Q: The target is the bacterial acyl-CoA thioester hydrolase YciA.

Target sequence: MTDANTIHPRGTMILRTLAMPADTNPNGDIFGGWIMAQMDIAGGIMAKEIATGRIVTVAVNGMKFIRPVRVGDVVCCYGEVVKVGKTSITLHLQVWIKPLWQSSDTALRWQVTEADFTYVAIDDNGNKCLLEIAADIHLPPAGAS

Starting binder sequence: DRSRFVSEPFDEQLEAFRRAAGSGDPEYVEAVYRRLLRNAELFLEVYVPNVKDPEEREFLADQVRRFMRQLRELYANR

Backbone model:
């Protein structure tokens, strides 16, 4: 299945949204803050499936805005687990776009953003605590931590 | 017909919301809800009216309205 497509998003699809005009510049380019918000939503979904309890985003590392996003683009966020520590989860997130009127499996897609998002477990007082893994989750090998 | 592919992102957003709702974190669920709903509202109000093809415009508007209705229902019943 990959012999027709030599470039693929890294990770699994978490969230597809339609780029909206709300925080665009005069040329219709989507501000990076909106893209970061989509990544945080998508990463939060994946991280909260791995961890039971409260988690919060504490760091975004290696953020790269590779290509602009325009209003009307379908913004596709993919994620994979990079590291699971005693109190934290780190995900690698990639954002790709495709045209609105194309299949989600289209070869007409482009990577626009990537970053690592780190989430930390917190208790009811907002203090860092040990991460509790959901019972039915398979994690990467120990080297991922 | 390419218009059928428009429903895919909306169906995927509903599924993403169901995944978020399963987290048991009501602040997070509300944050996801508000962002998805607001994005859809703006898309319907600003982007869709400027779609030139009347058939595509009407179909897209219907898909967005259907999505918003389904999202509100999921949130209300969580």
């Amino acid at each position: 299945m990959t012999d027709a497509n030599t470039i693929h998003p890294r990770g699994t699809m978490i969230l597809r949204t339609l780029a909206m005009p709300a925080d665009t510049n005069p040329n219709g380019d989507i501000f990076g803050g909106w893209i970061m918000a989509q990544m945080d939503i998508a990463g939060g979904i994946m991280a909260k499936e791995i961890a039971t309890g409260r988690i919060v985003t504490v760091a975004v590392n290696g953020m790269k805005f590779i290509r602009p996003v325009r209003v009307g683009d379908v913004v596709c966020c993919y994620g994979e687990v990079v590291k699971v520590g005693k109190t934290s989860i780190t995900l690698h997130l990639q954002v790709w776009i495709k045209p609105l009127w194309q299949s989600s499996d289209t070869a007409l897609r482009w990577q626009v953003t990537e970053a690592d998002f780190t989430y930390v477990a917190i208790d009811d007082n907002g203090n860092k605590c040990l991460l509790e893994i959901a019972a039915d989750i398979h994690l990467p090998p120990a080297g991922a931590s | 017909d390419r218009s059928r592919f428009v429903s895919e992102p909306f169906d995927e957003q509903l599924e993403a919301f169901r995944r978020a709702a399963g987290s048991g974190d009501p602040e997070y669920v509300e944050a996801v809800y508000r962002r998805l709903l607001r994005n859809a509202e703006l898309f319907l109000e600003v982007y869709v009216p400027n779609v030139k093809d009347p058939e595509e415009r009407e179909f897209l508007a219907d898909q967005v309205r259907r999505f918003m209705r389904q999202l509100r229902e999921l949130y209300a019943n969580r």

A: All structures and binding outcomes here are computed predictions, not measurements.

Q: The first design combines Phe5His, Pro9Phe and Glu56Asp. Binder Phe5 lies against the target's Trp101–Ser103 loop, Pro9 against Leu18 and Val74, and Glu56 against Trp101. Do these edits disrupt association?

A: Yes, severely, in the prediction. No reliable bound arrangement emerges, so the cause cannot be traced to one edit.

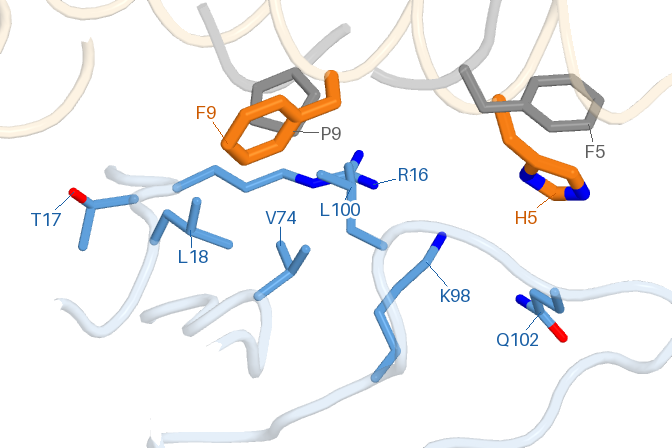
Pro9Phe and Phe5His near target Leu18, Val74 and Gln102, with old side chains gray, new ones orange and target residues blue. The close-ups each come from a single predicted structure, whose polar contacts are dashed; the text counts only contacts that most of the models share.

Q: Binder Tyr28, in helix 2, rests on target Gly44, Ile45 and Lys48 and hydrogen-bonds to the backbone of Ile41 and Ile45. Which direction does binding move with Tyr28His?

A: Sharply downward, as modelled, and the binder's placement becomes uncertain. A smaller, more polar ring probably covers this largely nonpolar surface poorly.

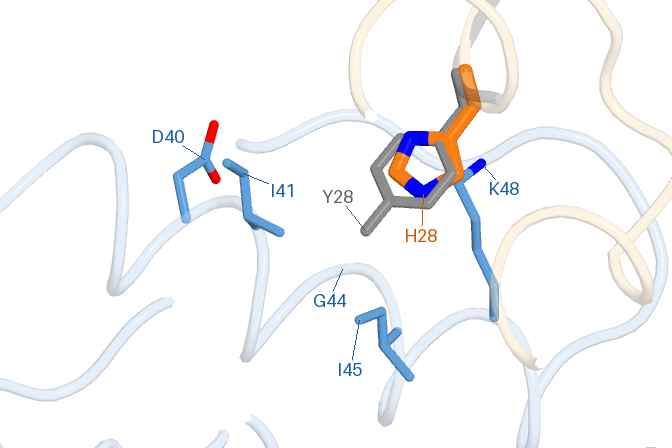
Tyr28His, laid onto the earlier design's pose, beside target Gly44, Ile45 and Lys48.

Q: Binder Phe10 and Phe43 both touch target Leu18, and Ala20 touches Ile45. If the parent sequence acquired Phe10Ile, Ala20Val and Phe43Lys, where would binding go?

A: Far downward, most likely, with no convincing complex predicted. Replacing aromatic cover on Leu18 with a charge could be costly, but that edit is not isolated.

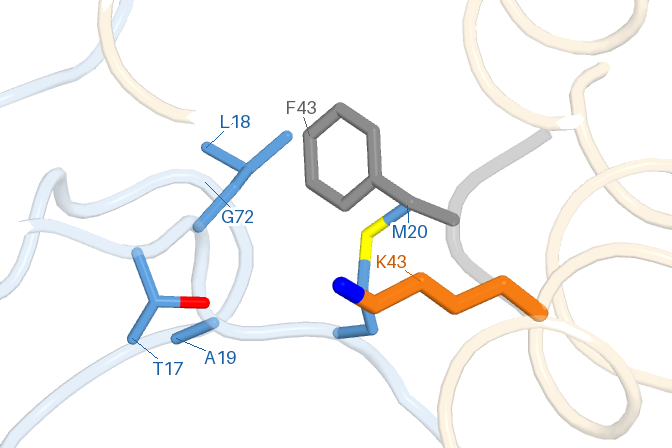
Phe43Lys near target Leu18 and Met20.

Q: Binder Arg19 touches target Ile45 and forms a salt bridge with Glu49. Does Arg19Trp, together with Phe5Gln and Pro9Phe at the loop and Leu18 contacts, disrupt association?

A: Yes, predicted association is badly disrupted, and no dependable pose remains. Tryptophan cannot keep the salt bridge, though this design also shares Pro9Phe and the loss of Phe5 with the first.

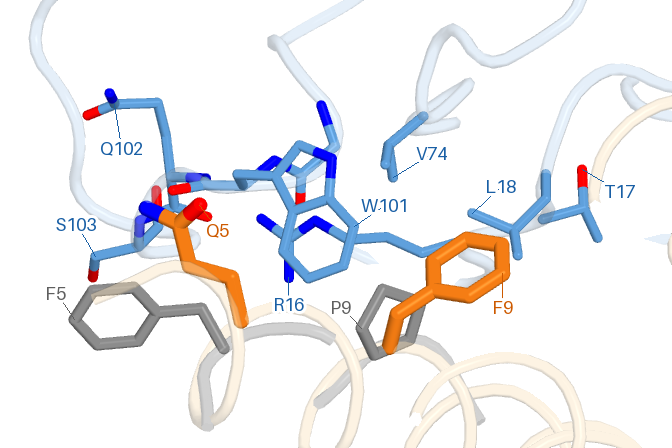
Pro9Phe and Phe5Gln, laid onto the earlier design's pose, near target Leu18, Val74 and Trp101.

Q: Which direction does binding move with Tyr28Phe, which removes the hydroxyl from the ring lying over target Gly44?

A: Upward, in the prediction. Phe28 gives up the backbone hydrogen bonds but still covers target Gly44, Ile45 and Lys48. The ring seems to be what matters, and burying the hydroxyl may cost more than its bonds repay. This design becomes the parent sequence.

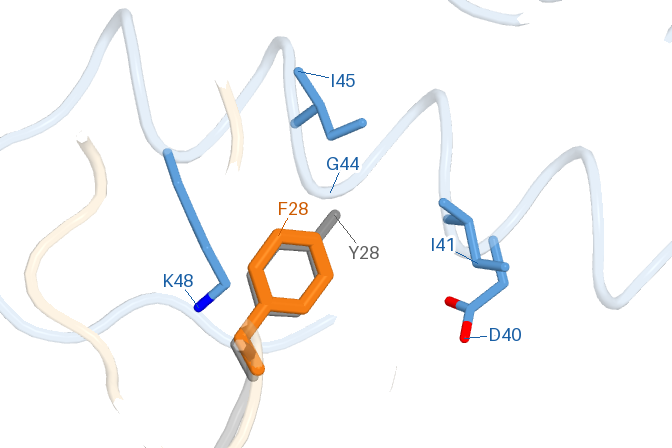
Tyr28Phe against target Gly44, Ile45 and Lys48.

Q: Binder Arg2 touches target Trp101, Arg35 touches Ile41, and Asn39 hydrogen-bonds to the Leu18 backbone. Where would Arg2Pro, Arg35Thr and Asn39Thr take binding?

A: Downward, the prediction suggests. Pro2 and Thr35 keep their partners, but Thr39 only grazes the target, and binder Glu8 loses its bond to the target's Ser104 backbone. The missing hydrogen bonds may explain the decline.

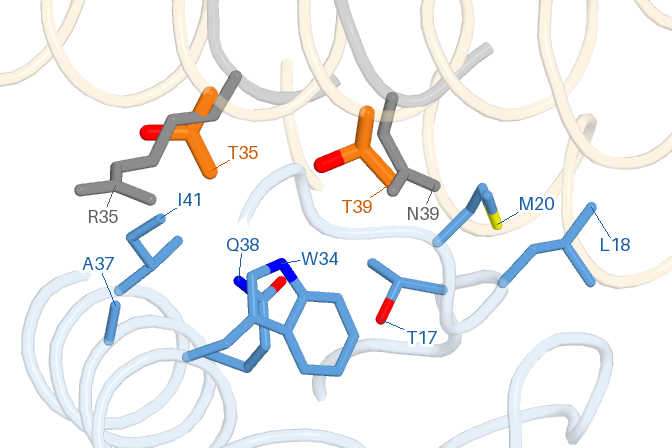
Asn39Thr and Arg35Thr near target Leu18, Met20 and Ile41.

Q: Binder Gln13 hydrogen-bonds to the target's Arg16 backbone, Val32 touches Ile41, and Glu56 touches Trp101. Do Gln13Phe, Val32Ile and Glu56Gln disrupt association?

A: Yes, modelled association falls steeply. Ile32 and Gln56 retain their contacts, while Phe13 lies along target Arg16–Leu18 without the hydrogen bond. Glu8's backbone bond also goes. Leaving a strand's polar backbone unpartnered is one plausible cost.

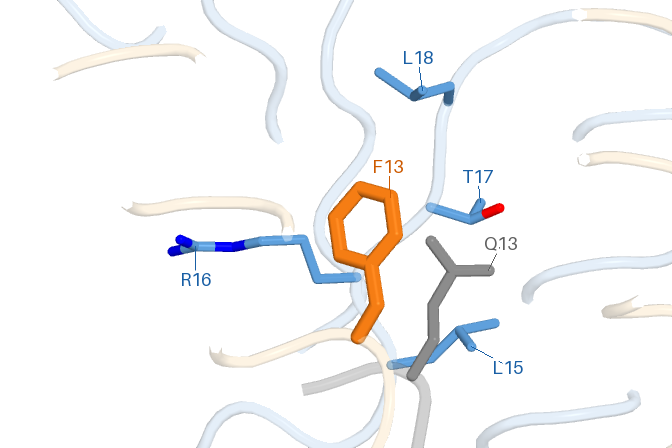
Gln13Phe alongside target Arg16, Thr17 and Leu18.

Q: In helix 2 of the parent sequence, Ala31 and Val46 make no consistent target contact, while Arg35 touches target Ile41. Which direction does binding move with Ala31Arg, Arg35Met and Val46Arg?

A: Upward, as computed. Arg31 forms a salt bridge with target Asp40 and touches Ile41, Met35 lies against Gln38 and Ile41, and Arg46 reaches Met20. Charge pairing and nonpolar cover for Ile41 may both help, though neither is tested alone. The parent sequence takes all three edits.

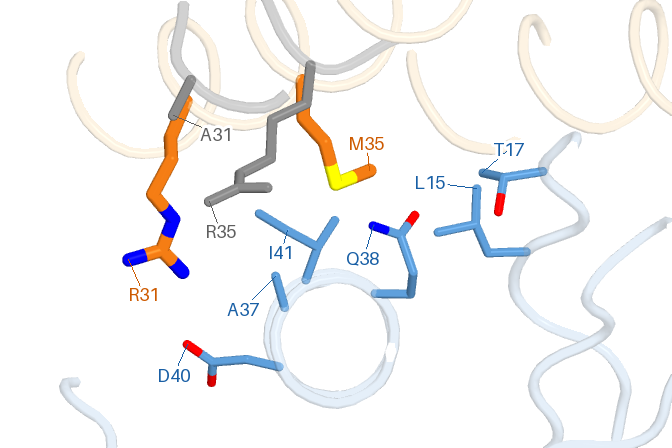
Arg35Met and Ala31Arg near target Gln38, Asp40 and Ile41.

Q: Suppose the parent sequence acquires Phe28Gly, where the ring covers target Gly44, Ile45 and Lys48. Where would binding go?

A: Steeply downward, most likely; the prediction finds no trustworthy pose. Glycine leaves that surface bare and may also loosen the binder's helix.

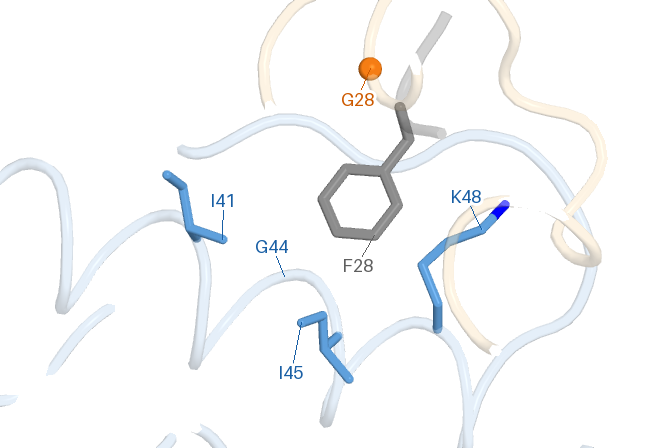
Phe28Gly beside target Gly44, Ile45 and Lys48.

Q: Binder Ala16, in helix 1, only brushes target Ile14, Leu15 and Ile45. Does Ala16Leu disrupt association?

A: Yes, predicted association is greatly weakened. Leu16 presses against those same residues, but binder Gln13 loses its packing against target Arg16. The space is probably too tight for leucine, so added contact comes at the expense of the neighbouring fit.

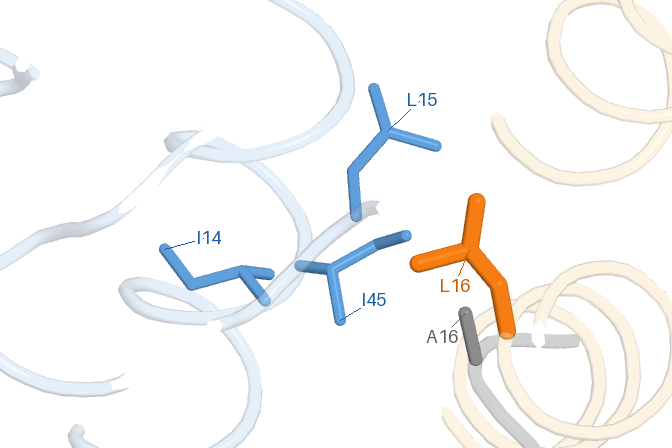
Ala16Leu among target Ile14, Leu15 and Ile45.

Q: Binder Pro9 touches target Leu18 and Val74, Glu12 forms a salt bridge with Arg16, and Gln13 bonds to that arginine's backbone. Which way does binding move with Pro9Tyr, Glu12Tyr and Gln13Trp?

A: Far downward, as modelled. Tyr9 reaches more of the target and Trp13 keeps a backbone bond, but the salt bridge disappears. Binder Phe10, Val32 and Glu56 also lose contacts, suggesting that the bulky rings unseat the binder.

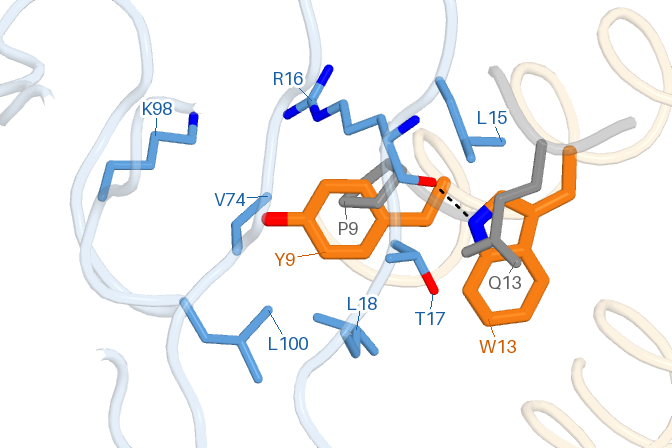
Pro9Tyr and Gln13Trp near target Arg16, Thr17, Leu18 and Val74.

Q: Binder Arg46 leans on target Met20. If the parent sequence acquired Arg46Glu, where would binding go?

A: Probably nowhere; the prediction stays about flat. Glu46 has no lasting target contact, so the Met20 contact appears dispensable. The earlier gain therefore more likely comes from position 31, 35 or both. Arg46 stays.

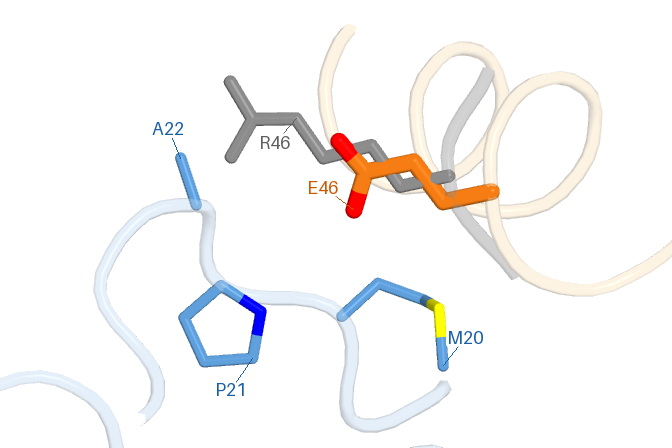
Arg46Glu near target Met20, Pro21 and Ala22.

Q: Binder Phe5 rests on the target's Trp101 loop, Ala16 grazes Ile14, Leu15 and Ile45, and Leu36 grazes Leu15 and Thr17. Do Phe5Asn, Ala16Phe and Leu36Thr disrupt association?

A: Yes, strongly, in the prediction. Asn5 bonds to the target's Trp101 backbone, Thr36 loses touch, and Phe16 spreads across target Met13–Arg16. Binder Gln13 trades its Arg16 backbone bond for one to Thr17. Crowding at position 16 would fit the leucine result, although the other edits may contribute.

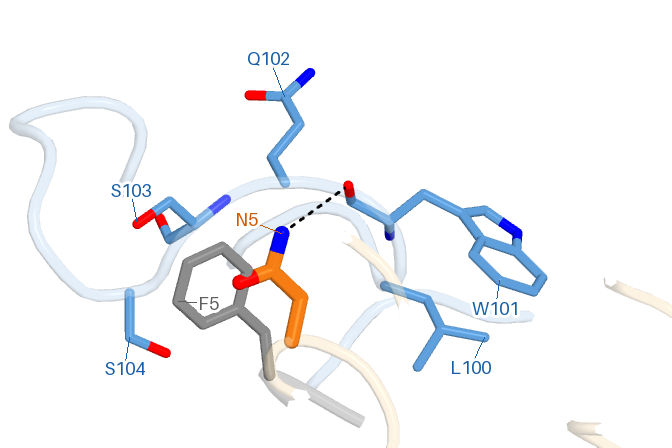
Phe5Asn beside target Trp101, Gln102 and Ser103.

Q: Which direction does binding move with Ala16Thr, at that light contact with target Ile14, Leu15 and Ile45?

A: Downward, as computed, though less than with leucine. Thr16 bonds to the target's Ile14 backbone and touches Leu15, but binder Gln13 loses its backbone bond and Val32 leaves Ile41. Even modest added bulk seems to disturb the fit.

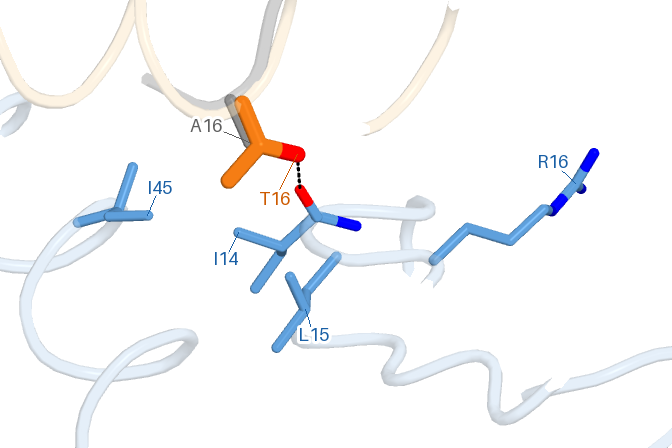
Ala16Thr near target Ile14, Leu15 and Arg16.

Q: Binder Glu8 bonds to the target's Ser104 backbone, Phe10 touches Leu18, and Phe28 covers Gly44. Where would Glu8Asn, Phe10Tyr and Phe28Ala take binding?

A: Far downward, most likely, with no credible complex predicted. Losing the ring at position 28 could suffice, as with glycine, so this says little about the other edits.

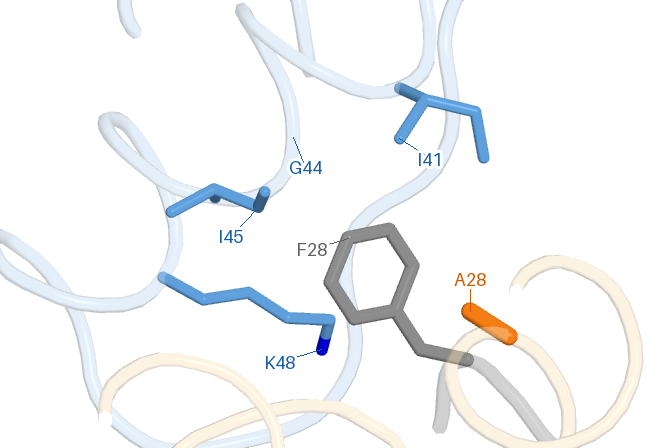
Phe28Ala, laid onto the earlier design's pose, beside target Gly44, Ile45 and Lys48.

Q: Binder Asn50, in helix 2, has no regular target contact. Does Asn50Phe disrupt association?

A: No, predicted association is essentially unaffected. Phe50 also finds no stable partner, presumably because it lies outside the interface. The parent sequence keeps Asn50.

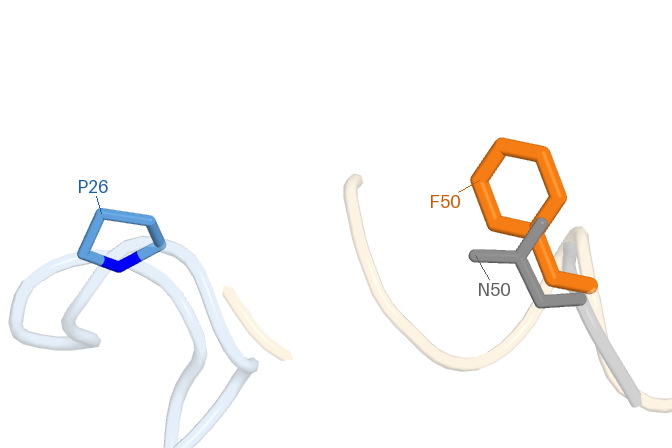
Asn50Phe with target Pro26.

Q: Which design is best overall?

A: The one carrying Tyr28Phe, Ala31Arg, Arg35Met and Val46Arg. It is predicted to bind far better than the start, with a confidently modelled interface.

Final binder sequence: DRSRFVSEPFDEQLEAFRRAAGSGDPEFVERVYRMLLRNAELFLERYVPNVKDPEEREFLADQVRRFMRQLRELYANR

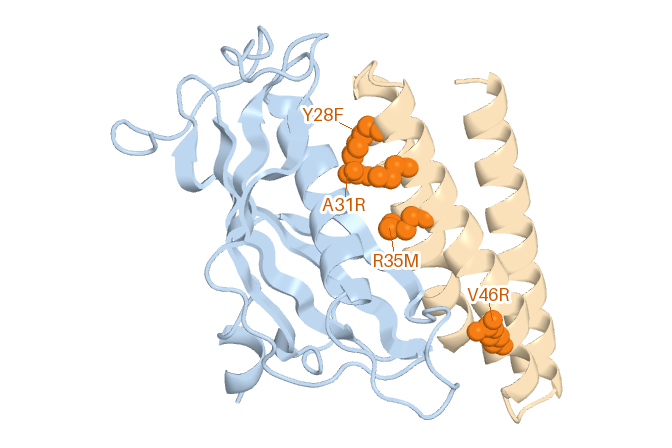
The final complex, with the target pale blue, the binder pale orange and side chains that differ from the start as orange spheres.

Q: What does this target want from a binder?

A: The predictions most clearly favor phenylalanine at binder position 28, over target Gly44 and Ile45, and a small alanine at 16. They also favor Arg31 facing target Asp40 together with Met35 against Ile41.

Evidence from combined edits supports keeping binder Phe5 on the target's Trp101 loop, and compact Pro9 with aromatic Phe10 and Phe43 around Leu18. It likewise supports binder Gln13 and Asn39 as partners for the target backbone, and Glu12 and Arg19 paired with target Arg16 and Glu49. Binder positions 46 and 50 tolerate the changes tried.

The predictions argue against a smaller or more polar residue at 28, added bulk at 16, and large rings crowded into positions 9, 12 and 13, even when these create new contacts.